# A nanobody against an Actinomycetes thioesterase, edit by edit

The site on this Actinomycetes thioesterase poses a mixed chemical problem. A helical stretch displays acidic side chains beside valines and a phenylalanine, while a nearby loop and strand offer backbone groups for hydrogen bonding. A binder has to cover the greasy surface without stripping the polar groups of water and leaving them unpartnered.

Target sequence: MDAYGHVNNVVYLRYLEEARVDMLFVHAPTQGASRLAEGVVVAKHEIEYLKPLRFRPEPIRVETWVTRVENASFRLAYEVRDPDVVYARAASVMVPYDLVENRPRRLLPEERKVLETFLEAA

Starting nanobody: AVQLQASGGGFVQPGGSLRLSCAASGFTSSIYIMGWFRQAPGKEREFVSAISSSGDRIYYADSVKGRFTISRDNSKNTVYLQMNSLRAEDTATYYCAAAGVSLDSGELGTYWGQGTQVTVSS

This is the structural model for those sequences.
Amino acid sequence: MDAYGHVNNVVYLRYLEEARVDMLFVHAPTQGASRLAEGVVVAKHEIEYLKPLRFRPEPIRVETWVTRVENASFRLAYEVRDPDVVYARAASVMVPYDLVENRPRRLLPEERKVLETFLEAA
Amino acid sequence: AVQLQASGGGFVQPGGSLRLSCAASGFTSSIYIMGWFRQAPGKEREFVSAISSSGDRIYYADSVKGRFTISRDNSKNTVYLQMNSLRAEDTATYYCAAAGVSLDSGELGTYWGQGTQVTVSS
Repeated sequence: MDAYGHVNNVVYLRYLEEARVDMLFVHAPTQGASRLAEGVVVAKHEIEYLKPLRFRPEPIRVETWVTRVENASFRLAYEVRDPDVVYARAASVMVPYDLVENRPRRLLPEERKVLETFLEAA
Repeated sequence: AVQLQASGGGFVQPGGSLRLSCAASGFTSSIYIMGWFRQAPGKEREFVSAISSSGDRIYYADSVKGRFTISRDNSKNTVYLQMNSLRAEDTATYYCAAAGVSLDSGELGTYWGQGTQVTVSS
């Protein structure tokens, strides 16, 4: 929170992280992609701040979806919003990781299938 | 060092109950969610249940809804899984897991306990 009571960039990143964690730790594994919960790395992250957001007790909605699935990466998009207002948009490139071998790995077929269920029409 | 200490496993007859607990310590990162996965011999690890750090987001796999209840004691950084109406197919090693982001690197990480055995057999 900045000196004017607005949500600063660190707090926006926390909102995005929480949404990403829910998708990868809960929603994807529930559908059979349990290895995504074991680790992914953010290879690239972009955020666009559209309108100031004041810190408040009411919850803020973070919508997260998949925009692209590659052989060894996938792309997420995010909106931080209220019903009529978009405060921020973001995108991340995610790389699944093998924590034992300490290196990137390819998506498994079942992981690709599950991520494709989160795709949104452009 | 991050540690997840799981306990409460054991042997129980069908229809019985067990309560698992998982205490988290040593975190220098923000933990957004804690939960339970399980793995039976010869099967992939599967999601069981999770609860957010605030306690307001609670998730269950369809196979355990109505029988298992997850809860959290924030003062102790401990998560509990009350398992009722146990069935033979619940037999597995149960792993406590916590997902969060390293404050130093910003990488999404999942931390795993060593697991506790639950055996349901007559």

Numbering runs sequentially along each chain and follows no antibody scheme. The structures and outcomes below are computed by a structural model, so they are plausible but have not been confirmed by measurement.

In the starting complex, binder I33, F37, A50, A97, A99 and T110 gather around target F25. Binder Y32 hydrogen-bonds to target E17, while binder R57 and Y59 engage target D22. Each design is made from the best sequence so far, called the template, and is compared with it.

## Design 1: A97->I

The binder is altered by A97->I, and its predicted grip on the target loosens greatly. In the template, this CDR3 alanine rests its methyl group against target F25. With isoleucine, the model finds no reliable binding arrangement. A branched side chain probably needs more room than the ring leaves. The template keeps A97.

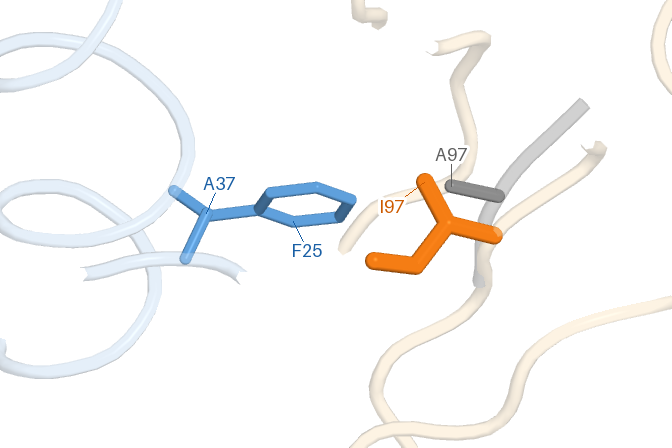
Binder edit A97->I near target F25 and A37, with the old side chain gray, the new one orange and target residues blue. Throughout, dashed lines are the polar contacts of just the one model drawn; the description keeps to bonds found in a majority of the models.

## Design 2: Y59->W + T110->S

Per the model, binding after Y59->W + T110->S falls far below the template's. Binder Y59, in CDR2, hydrogen-bonds to target D22 and lies against V26 and H27. Binder T110, in CDR3, touches target F25 and hydrogen-bonds to the backbone of A37.

Tryptophan is larger than tyrosine and lacks its hydroxyl, while serine keeps threonine's hydroxyl but drops its methyl. The variant cannot be placed with confidence, and either edit could be responsible. Neither is kept.

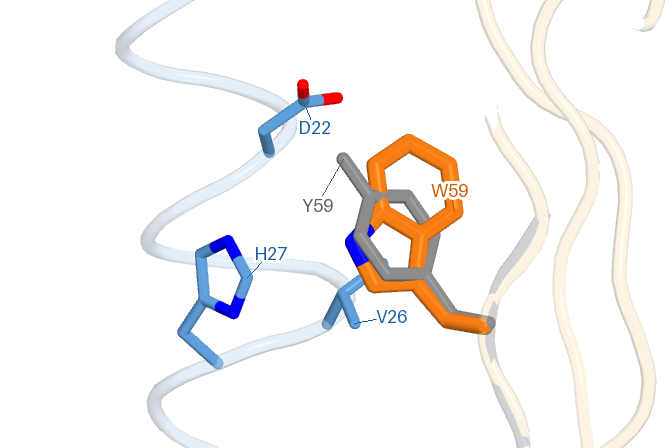
Y59->W, with the variant laid onto the template's pose, beside target D22, V26 and H27.

## Design 3: A50->D

Introducing A50->D into the binder sharply lowers its predicted affinity. This CDR2 alanine borders target F25, and the aspartate variant has no dependable pose. A likely reason is the cost of burying a carboxylate beside a nonpolar ring, which cannot replace the water it loses. Alanine stays.

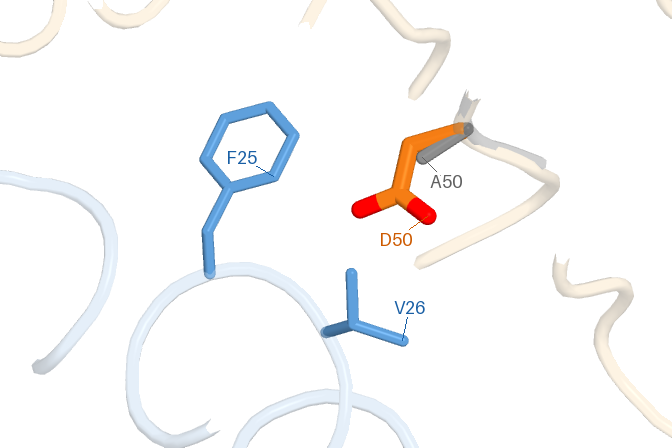
A50->D, superimposed on the template's pose, near target F25 and V26.

## Design 4: I33->D

With I33->D present, the binder's hold is expected to loosen severely. The CDR1 isoleucine spans target V21 and F25, matching hydrocarbon with hydrocarbon. Aspartate offers less nonpolar surface and brings a negative charge toward an already acidic helix. Both changes may explain why no convincing complex forms in the model. The edit is dropped.

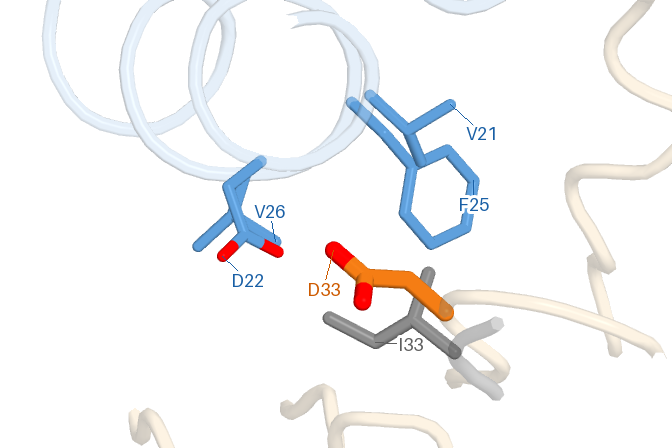
I33->D beside target V21, D22, F25 and V26.

## Design 5: R57->Y + A99->F

The binder takes on R57->Y + A99->F, and its modelled grip becomes much weaker. In the template, R57 of CDR2 forms a salt bridge with target D22, and A99 of CDR3 sits against target F25. Tyrosine cannot supply the positive charge, and phenylalanine may crowd the target's ring. The resulting pose is too uncertain to interpret, and the two effects cannot be separated. The template is unchanged.

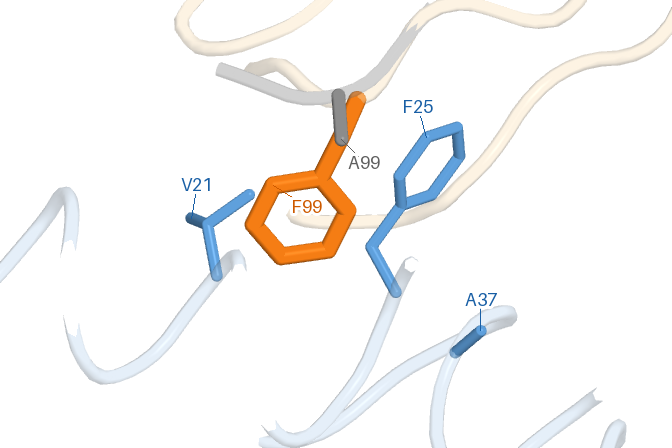
A99->F with target V21, F25 and A37.

## Design 6: A99->G

Computed binding after A99->G moves steeply downward from the template. Glycine removes the methyl group that meets target F25 and makes the CDR3 backbone more flexible. The model no longer settles on a trustworthy complex, which suggests that even this small side chain matters for packing, loop shape or both. Binder A99 is retained.

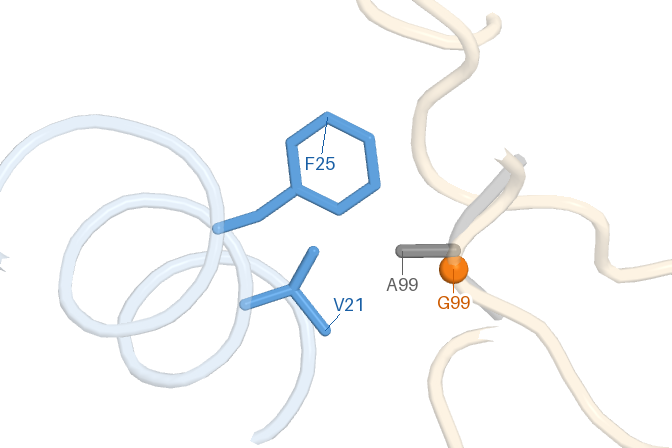
A99->G next to target V21 and F25.

## Design 7: R57->I

Introducing R57->I greatly reduces the binder's predicted affinity. Isoleucine has neither the reach nor the charge to reproduce arginine's salt bridge with target D22, and the variant lacks a reliable pose. Because this edit stands alone, it points to the charge pair as an important anchor. Arginine stays.

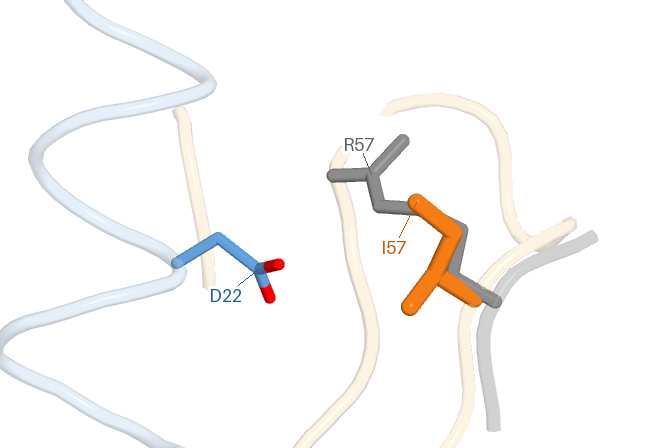
R57->I opposite target D22.

## Design 8: S29->D + G109->K

With S29->D + G109->K in place, the binder's hold is predicted to tighten. Neither position 29 in CDR1 nor position 109 in CDR3 touches the target consistently, before or after, so the contacts do not explain the gain. Longer-range electrostatics or a change in loop shape could contribute, but neither edit can be credited alone. Both enter the template.

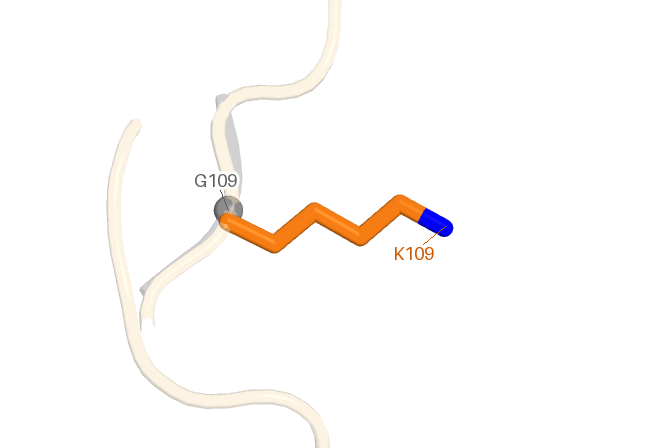
G109->K, with no target residue close enough to be drawn.

## Design 9: E107->L

The binder is altered by E107->L, which tightens its modelled grip. In the template, this CDR3 glutamate leans only on target V41. Leucine contacts target G39, V40, V41, Y97 and L99, a largely nonpolar patch that probably suits a hydrocarbon better than a carboxylate.

Its neighbors also engage: binder L108 gains packing against target A37 and V40, and binder T110 adds a backbone-to-backbone hydrogen bond with A37. Elsewhere, binder I33 loses target V21, binder F47 loses target P29, and binder R45 loses its backbone hydrogen bond to target S34. The closer CDR3 fit appears to outweigh these losses. L107 is carried forward.

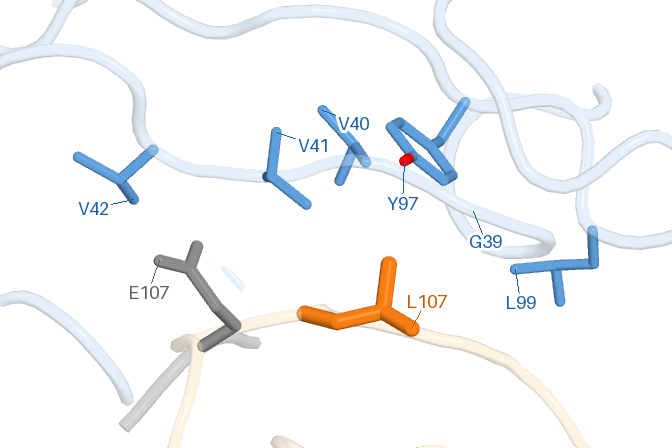
E107->L among target G39, V40, V41, V42, Y97 and L99.

## Design 10: Y59->H + A99->V

Per the model, Y59->H + A99->V sends binding far below the template's. Histidine at binder position 59 keeps contact with target V26 but gives up the hydrogen bond to D22 and the packing against D22 and H27. Valine at binder position 99 reaches target V21 as well as F25.

Binder I33 regains target V21, but binder Y32 stops packing against target E18 and V21, and binder R57 against target D22. The shorter ring may fail to reach the acid, or valine may push the helix away from neighboring binder residues. Neither edit is kept.

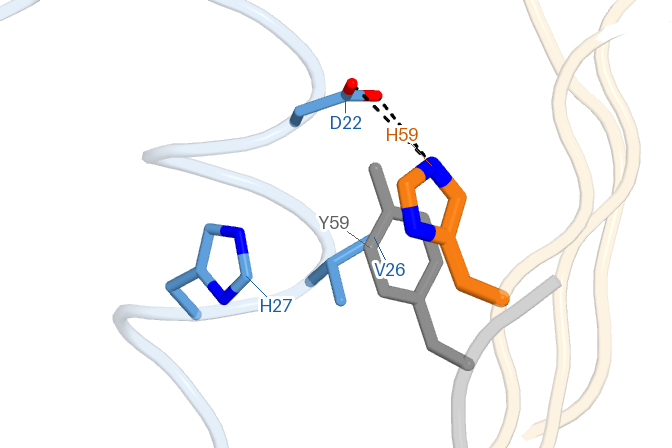
Y59->H facing target D22, V26 and H27.

## Design 11: Y59->S + L108->V

Introducing Y59->S + L108->V lowers computed affinity by a wide margin. Serine has a hydroxyl but apparently lacks the length to deliver it to target D22, and it merely brushes V26. In CDR3, valine preserves the backbone hydrogen bond to target V40, but trades leucine's packing against V21, A37 and V40 for contact with L24.

Binder I33 again picks up target V21. Since two parts of the interface are trimmed together, their shares of the loss are unknown. The template retains Y59 and L108.

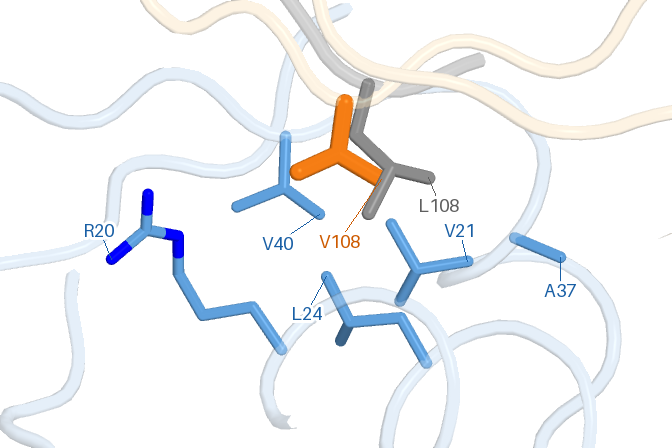
L108->V amid target R20, V21, L24, A37 and V40.

## Design 12: A99->I + V101->L

With A99->I + V101->L present, the binder's hold is expected to weaken drastically. Both edits enlarge CDR3 side chains that already meet the helix, A99 at target F25 and V101 at target E17. No credible pose emerges. Overfilling is a reasonable explanation, though it cannot be assigned to one position. The pair is discarded.

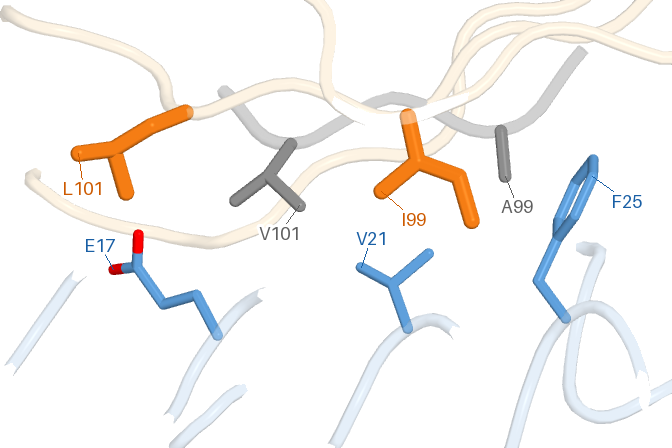
A99->I + V101->L along target E17, V21 and F25.

## Design 13: K109->N

The binder is changed by K109->N, and its predicted grip tightens. In the current template, K109 lies against target L99. Asparagine only grazes target A37, E38, G39 and L99, but neighboring binder L108 gains a backbone-to-backbone hydrogen bond with target G39.

The benefit may therefore be indirect, with a compact polar residue letting CDR3 align more closely with the target strand. N109 joins the template.

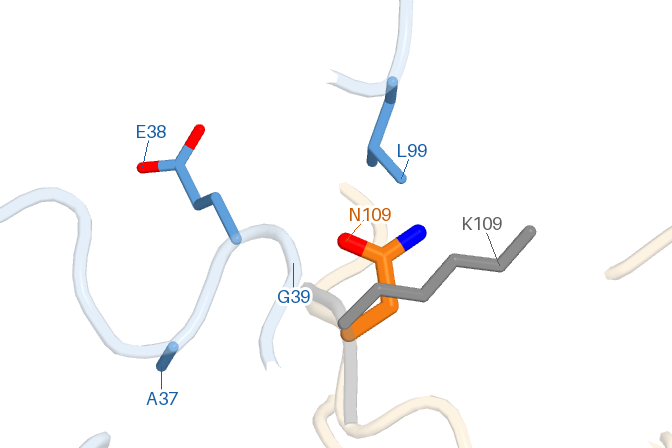
K109->N near target A37, E38, G39 and L99.

## Design 14: N109->I

Modelled binding after N109->I moves downward relative to the template. Isoleucine replaces asparagine's light contacts with packing against target L99, and binder T110 gains contact with target E38. These added contacts do not account for the decline. Lysine also leans on target L99 and also ranks below asparagine, so backbone geometry may matter more here than side-chain burial. N109 remains.

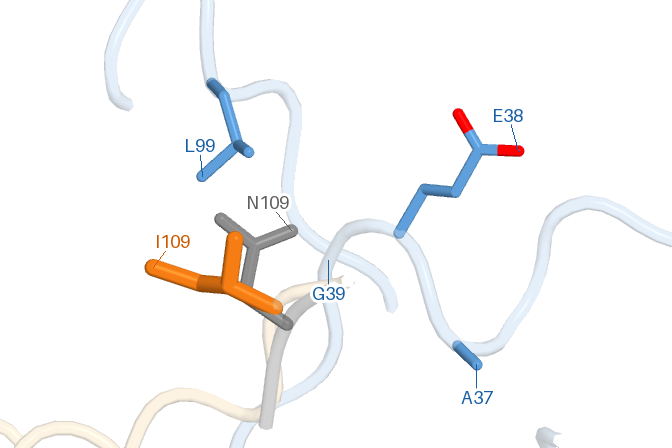
N109->I beside target A37, E38, G39 and L99.

## Design 15: R57->I + V101->Y

Introducing R57->I + V101->Y cuts predicted affinity heavily. Binder R57 now forms salt bridges with both target E18 and D22, whereas isoleucine makes no lasting contact. Tyrosine at binder position 101 meets target E17 as valine does, gaining no new partner for its bulk.

Binder R45 and F47 recover their contacts with target S34 and P29, respectively, but binder L107 loses target G39 and L99, and binder L108 loses target A37. The missing charge is a likely cause, given design 7, although tyrosine may contribute. Both edits are dropped.

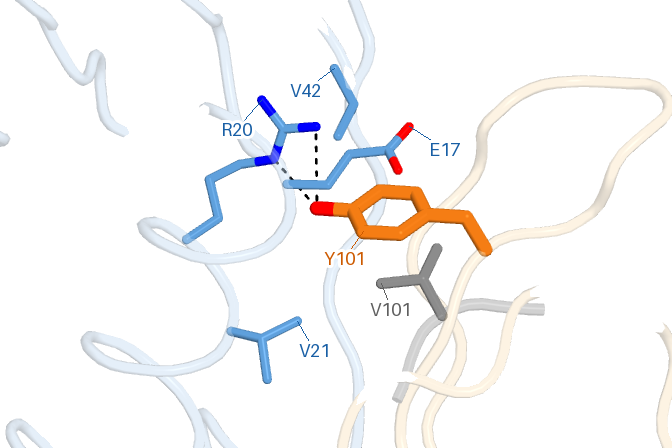
V101->Y with target E17, R20, V21 and V42.

## Design 16: A99->L + S102->D

With A99->L + S102->D in CDR3, the binder's computed hold loosens greatly. Leucine adds bulk where alanine meets target F25. Binder S102 has no persistent target contact, but aspartate there adds negative charge to a loop facing an acidic site. The model cannot position this variant reliably. Crowding at position 99 would fit the earlier designs, though it is not isolated here. The template stands.

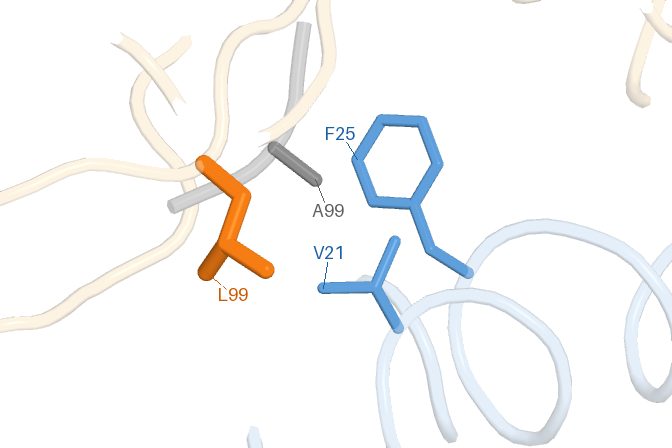
A99->L next to target V21 and F25.

## Design 17: T110->I

The binder is altered by T110->I, and its predicted grip becomes far weaker. Threonine touches target F25 and hydrogen-bonds to the backbone of A37 through both its hydroxyl and its own backbone. Isoleucine contacts target F25, A37 and E38 but makes neither bond.

Binder A50 gains contact with target F25 and binder N109 with target E38, while E38 loses its salt bridge to binder R45 and its packing with binder W112. Extra nonpolar contact seems a poor substitute for the polar links that position this target loop. T110 stays.

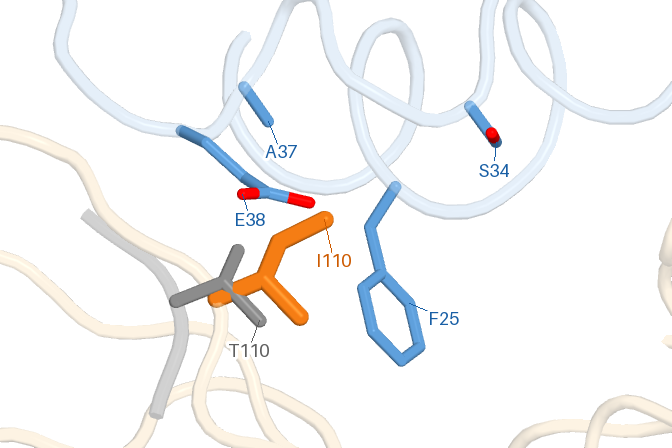
T110->I among target F25, S34, A37 and E38.

## The resulting binder

The best overall is design 13, which carries S29->D + E107->L + G109->N relative to the start and is predicted to bind far better than it.

Final sequence: AVQLQASGGGFVQPGGSLRLSCAASGFTDSIYIMGWFRQAPGKEREFVSAISSSGDRIYYADSVKGRFTISRDNSKNTVYLQMNSLRAEDTATYYCAAAGVSLDSGLLNTYWGQGTQVTVSS

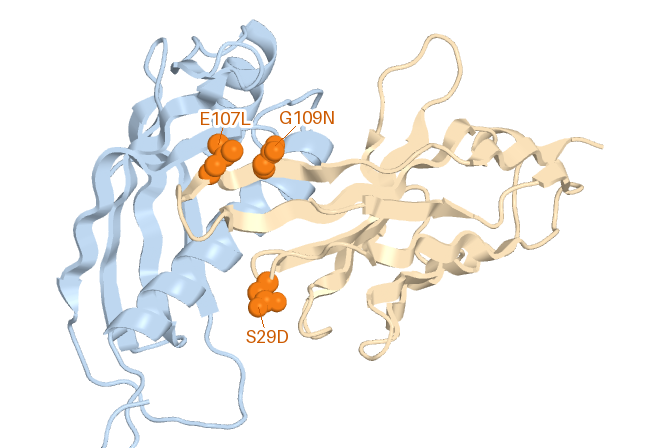
The whole final complex, with the target pale blue, the binder pale orange and side chains that differ from the start as orange spheres.

## What this target wants from a binder

Around target F25, the predictions favor a close, uncharged lining: binder I33 and F37, with alanines at 50, 97 and 99. Aspartate at 33 or 50, isoleucine at 97 and glycine at 99 are each strongly disfavored. Larger residues at 99 also fare poorly, although they always appear with a second edit.

At the acidic helix, the predictions favor long polar side chains, with binder R57 pairing with target E18 and D22, and binder Y59 reaching D22. Removing the arginine's charge is best avoided, while the evidence for Y59 comes only from paired edits. Binder Y32 and V101 meet target E17, though their individual contributions are untested.

Along the target's loop and strand, the predictions favor nonpolar packing combined with backbone hydrogen bonds. In the binder, that means leucine over glutamate at 107, probably leucine at 108, and asparagine over lysine or isoleucine at 109. At 110 they favor threonine, which can both rest against target F25 and hydrogen-bond to the backbone of target A37.